The target was a response regulatory domain-containing protein from unclassified Elusimicrobiota.

Target sequence: MAFFSTPKRLKPLILHIDDSEDVLMVTEVMLKQVGLDVIGSPRPDEMIPLAEKHGPDLILLDVLMPDVSGYIVCRRLKDNAKTKAIPVIMATSEDTVKDIEKALSYYGANEYIIKPFTVEKLKAKIAKFLTLPDS

Starting minibinder sequence: MSEREAREFLRELERILERLEERLARGEEVPRAERRELKRSALEGYRRVPIPSRVLERLSAVMWGFVRAFREAERQERERRA

The predicted pose of the binder on its target:
């Protein structure tokens, strides 16, 4: 009975897709230190299988990847009934707000963050969608 | 475990990054195995120490420095092999 049981998980789970394993490494350190779990993958073709398998609470998705745009991957997530409810934050090294805002509206992404980012900025963006563990 | 231990870890990573940047500025090769070991060491240190938020921001900046340095090392390696 959901009323008397612990939520699905106490430590929210992030799925992070970025073709740079070094960015995956940095971000893992940040997420773990603020009390979040993360599954990282450098392969965009693993996005939907991993999202379906693990049911993450939020997806952090790189925009620019070889061979596939993160925006297209985001659109696929939002067109998939099993994954469409998962908030998606696009991680980009682009700093033009106009391009990012159009992409969010058109592809259905929920938010964006610009690399390189600080721990506080990453935490603030995630907090829009999740209740974070005690600091 | 302690704030002192966290600061020591950060200083160690800063020294490693500075040396790595100096090697790259000279065009010195930084082998893939060495880069892999640096990545492993950073993750292992992270698990051992709860890090105060002030130190954590400096750590994140150093870690982004490693991202930049590793990208440069790969670029130089490809130019040497081309």
């Amino acid at each position: 009975m959901a009323f008397f049981s612990t939520p699905k998980r106490l430590k929210p789970l992030i799925l992070h897709i970025d073709d740079s394993e070094d960015v995956l490494m940095v971000t893992e350190v940040m997420l773990k230190q603020v009390g979040l779990d993360v599954i990282g993958s450098p392969r965009p073709d693993e996005m939907i299988p991993l999202a379906e398998k693990h049911g993450p609470d939020l997806i952090l998705l790189d925009v620019l990847m070889p061979d596939v745009s993160g925006y297209i991957v985001c659109r696929r997530l939002k067109d998939n009934a099993k994954t469409k409810a998962i908030p998606v934050i696009m991680a980009t090294s682009e700093d033009t707000v106009k391009d990012i805002e159009k992409a969010l509206s058109y592809y259905g992404a929920n938010e964006y963050i610009i690399k390189p980012f600080t721990v506080e900025k990453l935490k603030a963006k995630i907090a829009k969608f999740l209740t974070l563990p005690d600091s | 475990m302690s704030e002192r231990e966290a600061r020591e870890f950060l200083r160690e990573l800063e020294r490693i990054l500075e040396r790595l940047e100096e090697r790259l500025a000279r065009g010195e090769e930084v082998p893939r195995a060495e880069r892999r070991e640096l990545k492993r060491s950073a993750l292992e240190g992270y698990r051992r120490v709860p890090i105060p938020s002030r130190v954590l921001e400096r750590l994140s900046a150093v870690m982004w420095g490693f991202v930049r340095a590793f990208r440069e090392a790969e670029r130089q390696e490809r130019e040497r092999r081309a």

All structures and binding effects described here, however plausible, were computed rather than measured.

The binder bearing L43->K + Y46->E + P50->T was predicted to stick to the target less well than its parent, the starting design. In binder helix 2, K43 kept the contact with target M25 and formed a salt bridge with target E28, but sat near the like charge of target K32. Binder Y46 had rested against target V29 and hydrogen-bonded through its backbone to target Q33, whereas E46 met only target K32. Loop position 50 stayed marginal. Losing the aromatic ring may have hurt, though this variant did not isolate it.

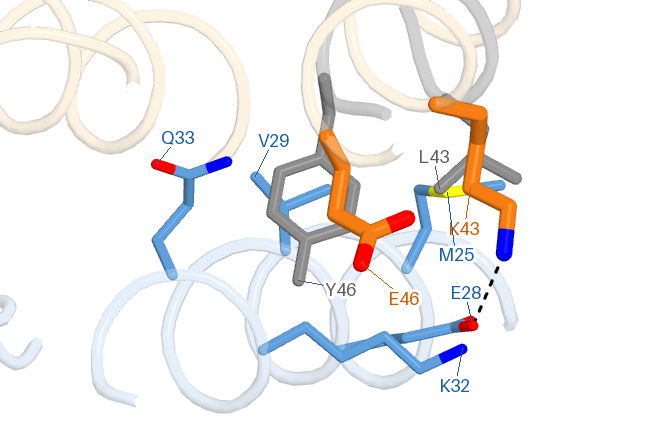
Y46->E and L43->K with target M25, E28, V29, K32 and Q33, showing old side chains in gray, new ones in orange and target residues in blue. In every panel, a dashed line is a polar contact in that particular model; the description keeps to bonds found in a majority of the models.

With L56->T, predicted binding suffered. In binder helix 3, L56 had lain against target Q33 and V119, while the shorter, polar threonine only grazed target V119 and E120. Neighboring binder E57 also lost its packing on target V119 and its hydrogen bonds to the target backbone, suggesting that leucine helped seat this end of the helix.

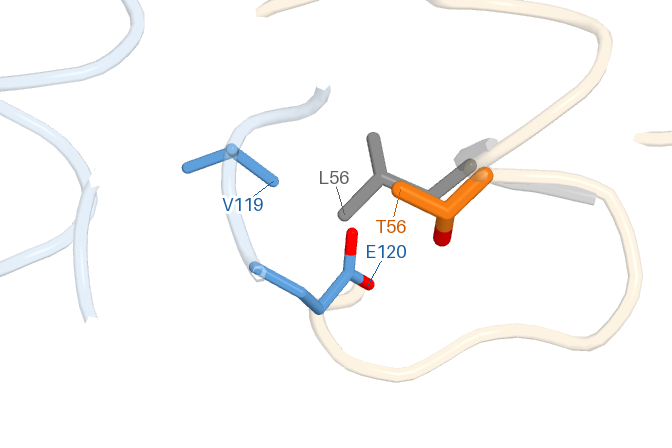
L56->T beside target V119 and E120, with the old binder superimposed on the new pose.

The computed outcome for E57->L, relative to the parent, was a large loss. Despite the nearby like charge of target E120, binder E57 had hydrogen-bonded to the backbone of target V119 and E120 and packed against V119. A leucine side chain cannot make those bonds, which may explain the loss, but the variant could not be placed reliably on the target.

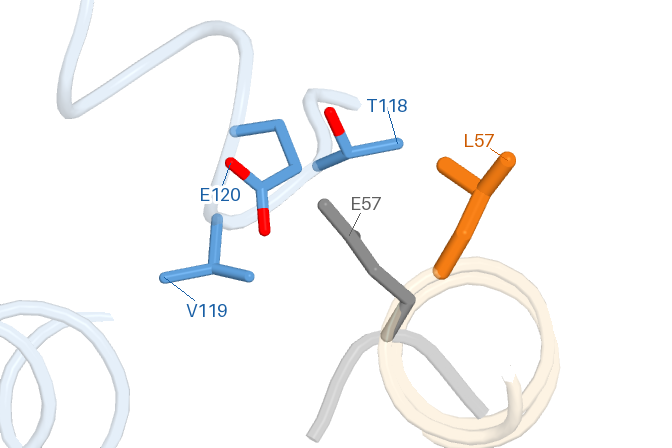
E57->L with target T118, V119 and E120.

In the K39->E + L56->I + E57->Q variant, the binder's modelled hold on the target was much weaker. Reversing the charge at position 39 in helix 2 removed a salt bridge to target D22 and put an acid near target E28. Binder I56 kept target V119 but lost Q33, and binder Q57 lacked the glutamate's bonds to the target backbone. The binder shifted, and new salt bridges from its R32 and R35 to target E21 and D22 apparently did not compensate.

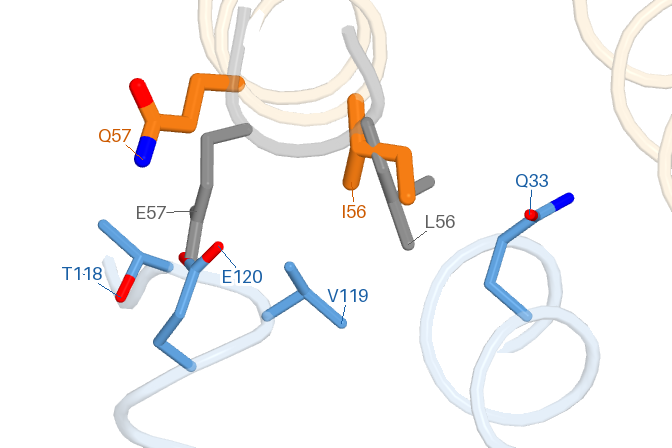
E57->Q and L56->I with target Q33, T118, V119 and E120.

The binder carrying I51->L + L56->I + S60->F was expected to bind less well than the parent. In helix 3, S60 had only brushed the target, whereas F60 reached target V23, V26, M30, K115, P116 and F117, the patch that binder W64 occupied in the parent. The pose moved: binder I56 met target V29, M30 and Q33, binder L51 kept only its backbone bond to Q33, and binder M63 left target V26. Another large ring at this patch may have displaced useful contacts, but its effect was not separated from the other substitutions.

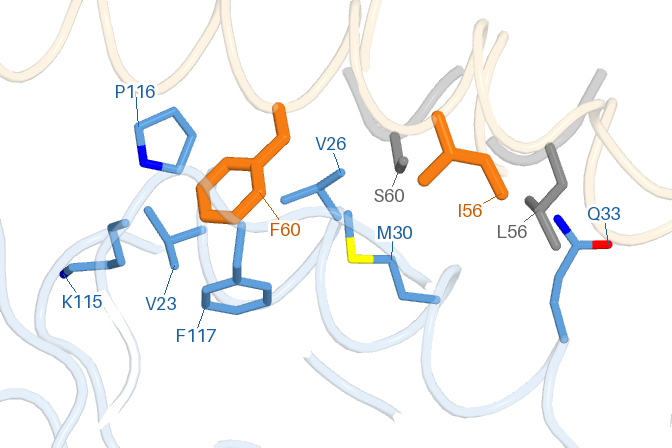
S60->F and L56->I with target V23, V26, M30, Q33 and K115 to F117, the old binder overlaid on the new pose.

With W64->F, predicted binding suffered badly. The helix 3 tryptophan had covered target V23, V26, M30, K115, P116 and F117 and hydrogen-bonded to the F117 backbone. Phenylalanine, smaller and lacking the indole NH, reached only P116 and F117, and binder E57 lost its bonds to the target backbone too. Both ring size and the hydrogen bond probably mattered.

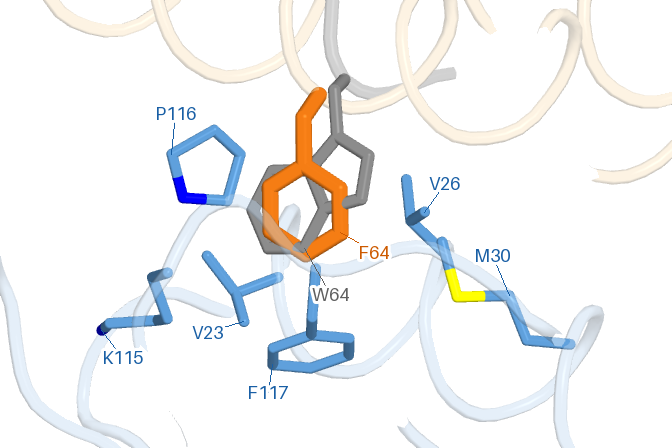
W64->F with target V23, V26, M30, K115, P116 and F117.

The computed outcome for S60->D, compared with the parent, was a gain. Where serine had skimmed target M30 and V119, aspartate packed against M30 and hydrogen-bonded to target Q33, whose amide is a natural donor to a carboxylate. The binder also repositioned: its R32 and R35 formed salt bridges with target E21 and D22, respectively, while its K39 left D22 and its L43 left target M25. The benefit may have come from the new bond, the new pose or both. This variant became the parent.

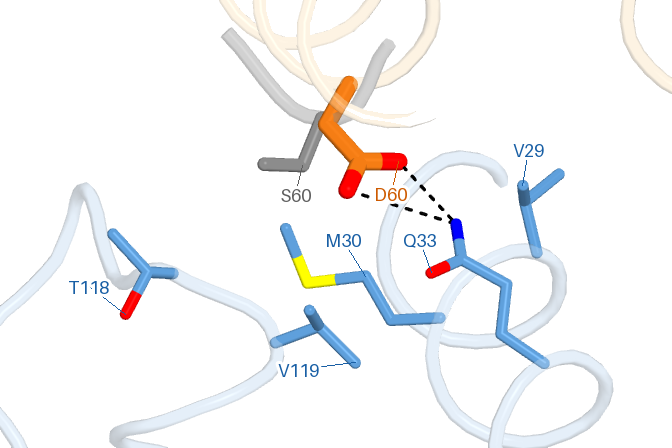
S60->D with target V29, M30, Q33, T118 and V119.

In the R47->D + I51->L + L56->K variant, the predicted hold was far weaker. Binder L56 had packed against target Q33, but lysine found no lasting partner. Binder L51 now leaned on Q33, and binder D47 scarcely reached it. The pose shifted, exchanging the salt bridges of binder R32 and R35 for the earlier one between binder K39 and target D22. A charge at position 56 may have been unsuitable, though it was not tested alone.

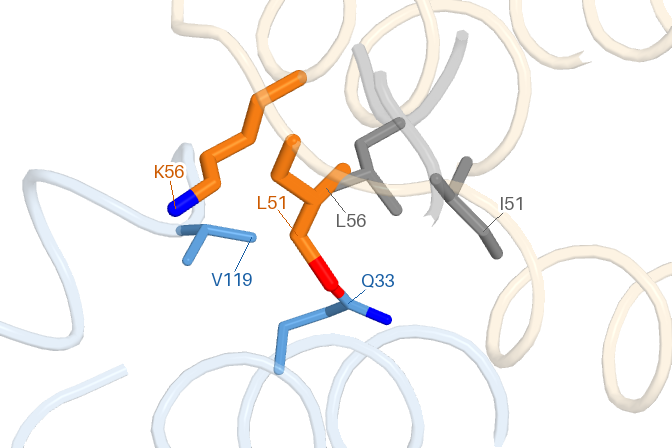
L56->K and I51->L with target Q33 and V119.

The binder bearing A61->E was predicted to stick far less well than the parent. Neither residue at this helix 3 position made a persistent target contact, so the cause was unclear. The binder nevertheless moved, again losing the salt bridges of its R32 and R35 as its K39 returned to target D22 and its L43 to target M25.

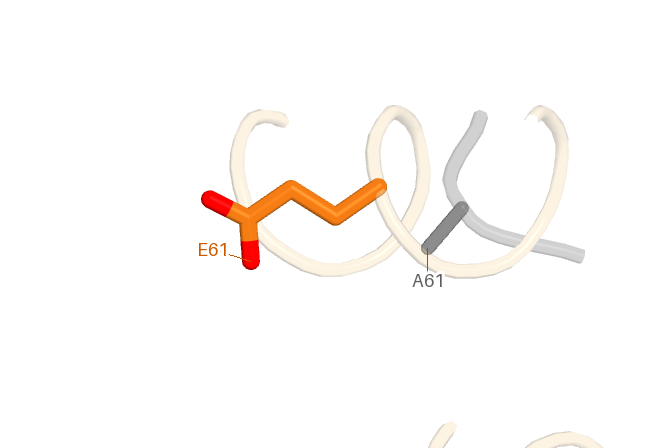
A61->E, with no target residue near enough to draw.

With I51->L alone, modelled binding suffered greatly. The loop isoleucine had no stable target contact in this parent, and leucine merely grazed target Q33. Once more the pose changed, and binder R32 and R35 lost their salt bridges while binder K39 regained target D22. The branching of isoleucine may have helped shape the loop between helices 2 and 3.

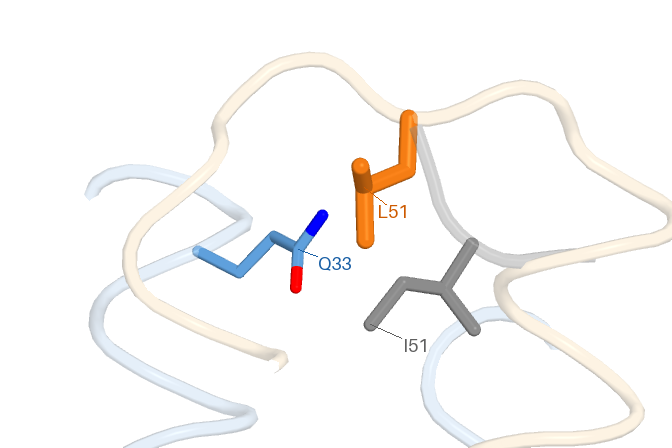
I51->L near target Q33, with the old binder superimposed on the new pose.

The predicted outcome for F9->I, set against the parent, was a large loss. Position 9 in binder helix 1 had no sustained target contact with either side chain. Elsewhere, binder D60 lost its bond to target Q33, binder W64 left target M30 and binder L43 left target E28, although binder F66 gained target M25. The phenylalanine plausibly supported the binding helices from within the fold.

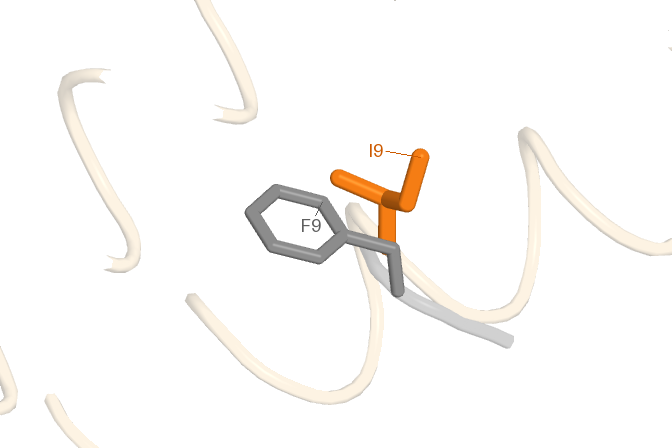
F9->I, with no target residue within drawing range.

In the R35->M + R47->D + F70->Y variant, the binder's computed hold was stronger. In helix 2, M35 gave up the arginine's salt bridge to target D22 for nonpolar packing against target M25. Binder R32 moved from target E21 to D22, and binder R36 from target E21 to M25. In helix 3, Y70 settled against target D22, which F70 had hardly reached, while binder position 47 stayed out of steady contact. Target D22 thus kept a positive partner while M25 gained cover, a plausible source of the gain. All three substitutions were carried forward in the new parent.

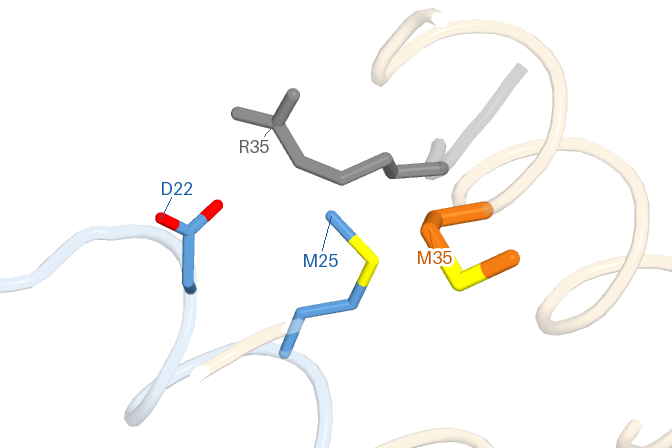
R35->M with target D22 and M25.

The binder carrying Y46->H was expected to bind much less well than this parent. Tyrosine had spanned target V29, K32 and Q33, hydrogen-bonding to the V29 backbone and to Q33. Histidine contacted only Q33, bonding to its backbone, and binder L59 lost target V29 as binder L43 picked it up. The smaller ring probably lacked the reach of tyrosine and its hydroxyl.

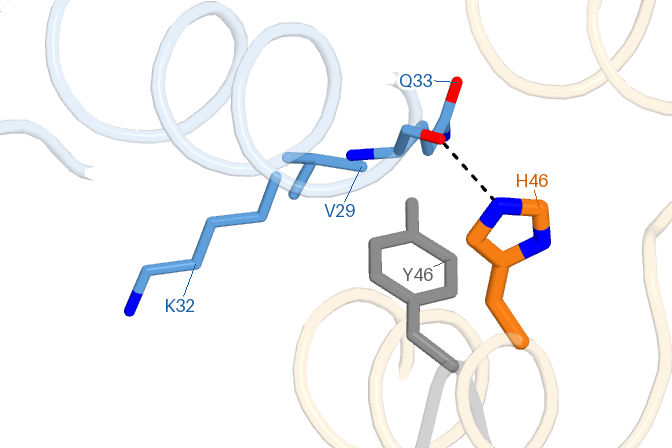
Y46->H with target V29, K32 and Q33.

With I51->L made in the new parent, predicted binding again suffered heavily. Neither side chain engaged the target consistently, and binder V67 lost its packing against target V26. That small change did not readily explain so large a loss.

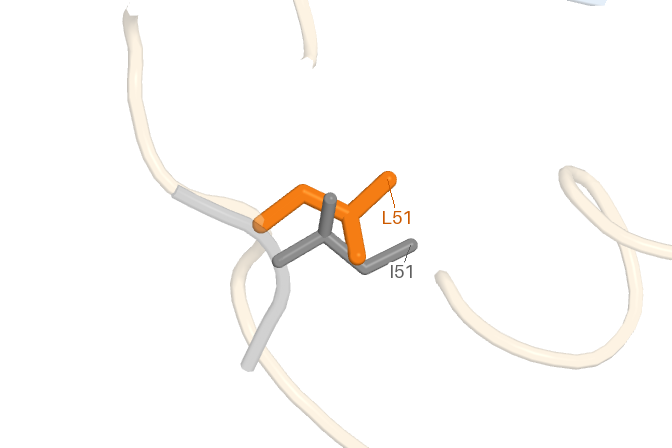
I51->L, with no target residue close enough to show.

The computed outcome for R32->E + I51->L + Y70->F was a large loss against the parent. Binder R32 had formed a salt bridge with target D22, and binder Y70 had packed against the same residue. No dependable pose emerged for the variant. Glutamate could have been repelled by D22, but I51->L had already been very costly by itself.

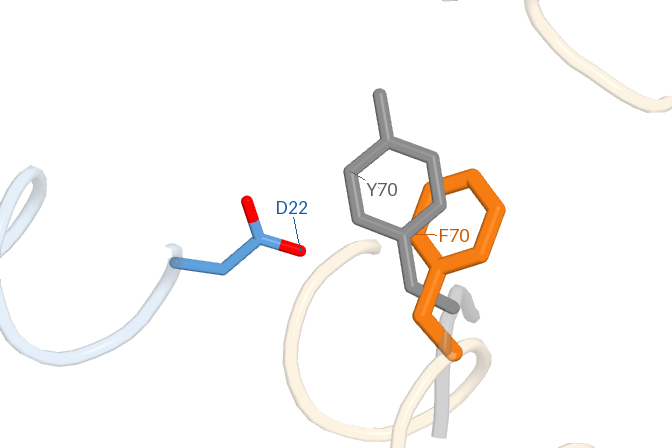
Y70->F with target D22.

In the R32->E + R58->E + Y70->F variant, the modelled hold was much weaker. Binder E32 lost contact with target D22, binder F70 still lay against it, and position 58 in helix 3 had no regular partner before or after. As the pose shifted, binder K39 switched its salt bridge from target E28 to D22, and binder R36 left target M25. The charge reversal facing an acidic patch was a likely cause, although R58->E could have contributed.

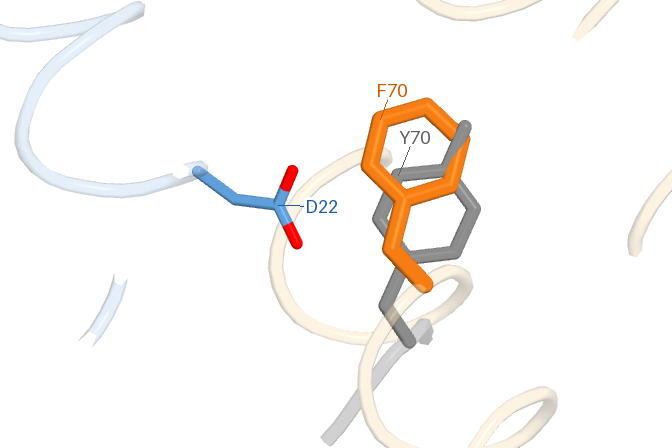
The Y70->F substitution beside target D22.

The binder bearing only Y70->F was predicted to stick less well than the parent. Both rings packed against target D22, but binder W64 lost target M30, while binder M35 and V67 gained target D22 and V23, respectively. The hydroxyl therefore seemed useful, though no hydrogen bond to the target accounted for it. This loss was smaller than in the preceding variant, suggesting that the charge reversals there had added their own cost.

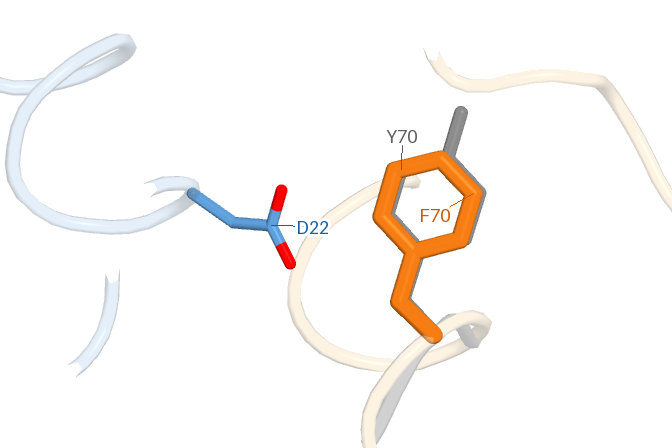
Y70->F next to target D22.

The best design overall carried R35->M + R47->D + S60->D + F70->Y. It had a confidently modelled interface and was predicted to bind far better than the starting design.

Final sequence: MSEREAREFLRELERILERLEERLARGEEVPRAEMRELKRSALEGYDRVPIPSRVLERLDAVMWGFVRAYREAERQERERRA

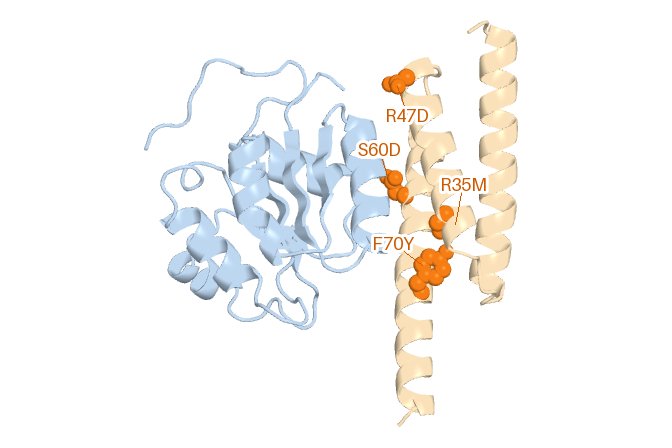
The whole final complex, with the target in pale blue, the binder in pale orange and side chains changed from the start as orange spheres.

The predictions favored a binder that covered the target's nonpolar helical face with aromatic and aliphatic side chains and matched the polar groups around it. Tryptophan at binder position 64 spanned the patch from target V23, V26 and M30 to the K115 to F117 loop, and tyrosine at binder position 46 covered target V29, K32 and Q33. Each also hydrogen-bonded to the target backbone, and a smaller ring at either position was very costly. Binder L59, M63 and V67 supplied further nonpolar packing, though they were never varied. Near target Q33, the models preferred leucine at binder position 56 and aspartate at 60. Glutamate at 57 mattered in the starting pose, but lacked its bonds to the target backbone in the final one and was not retested.

Toward the target's acidic residues, the favored arrangement paired binder R32 with target D22 and binder K39 with target E28, with binder Y70 also against D22 and binder M35 and R36 over target M25. The separate value of M35 and D47 remained unknown. The predictions disfavored variants with acids at binder positions 32 or 39, or a bulky ring at 60, although these were tried only alongside other substitutions. They also favored keeping binder F9, I51 and A61, where single substitutions brought large computed losses despite little or no direct contact with the target.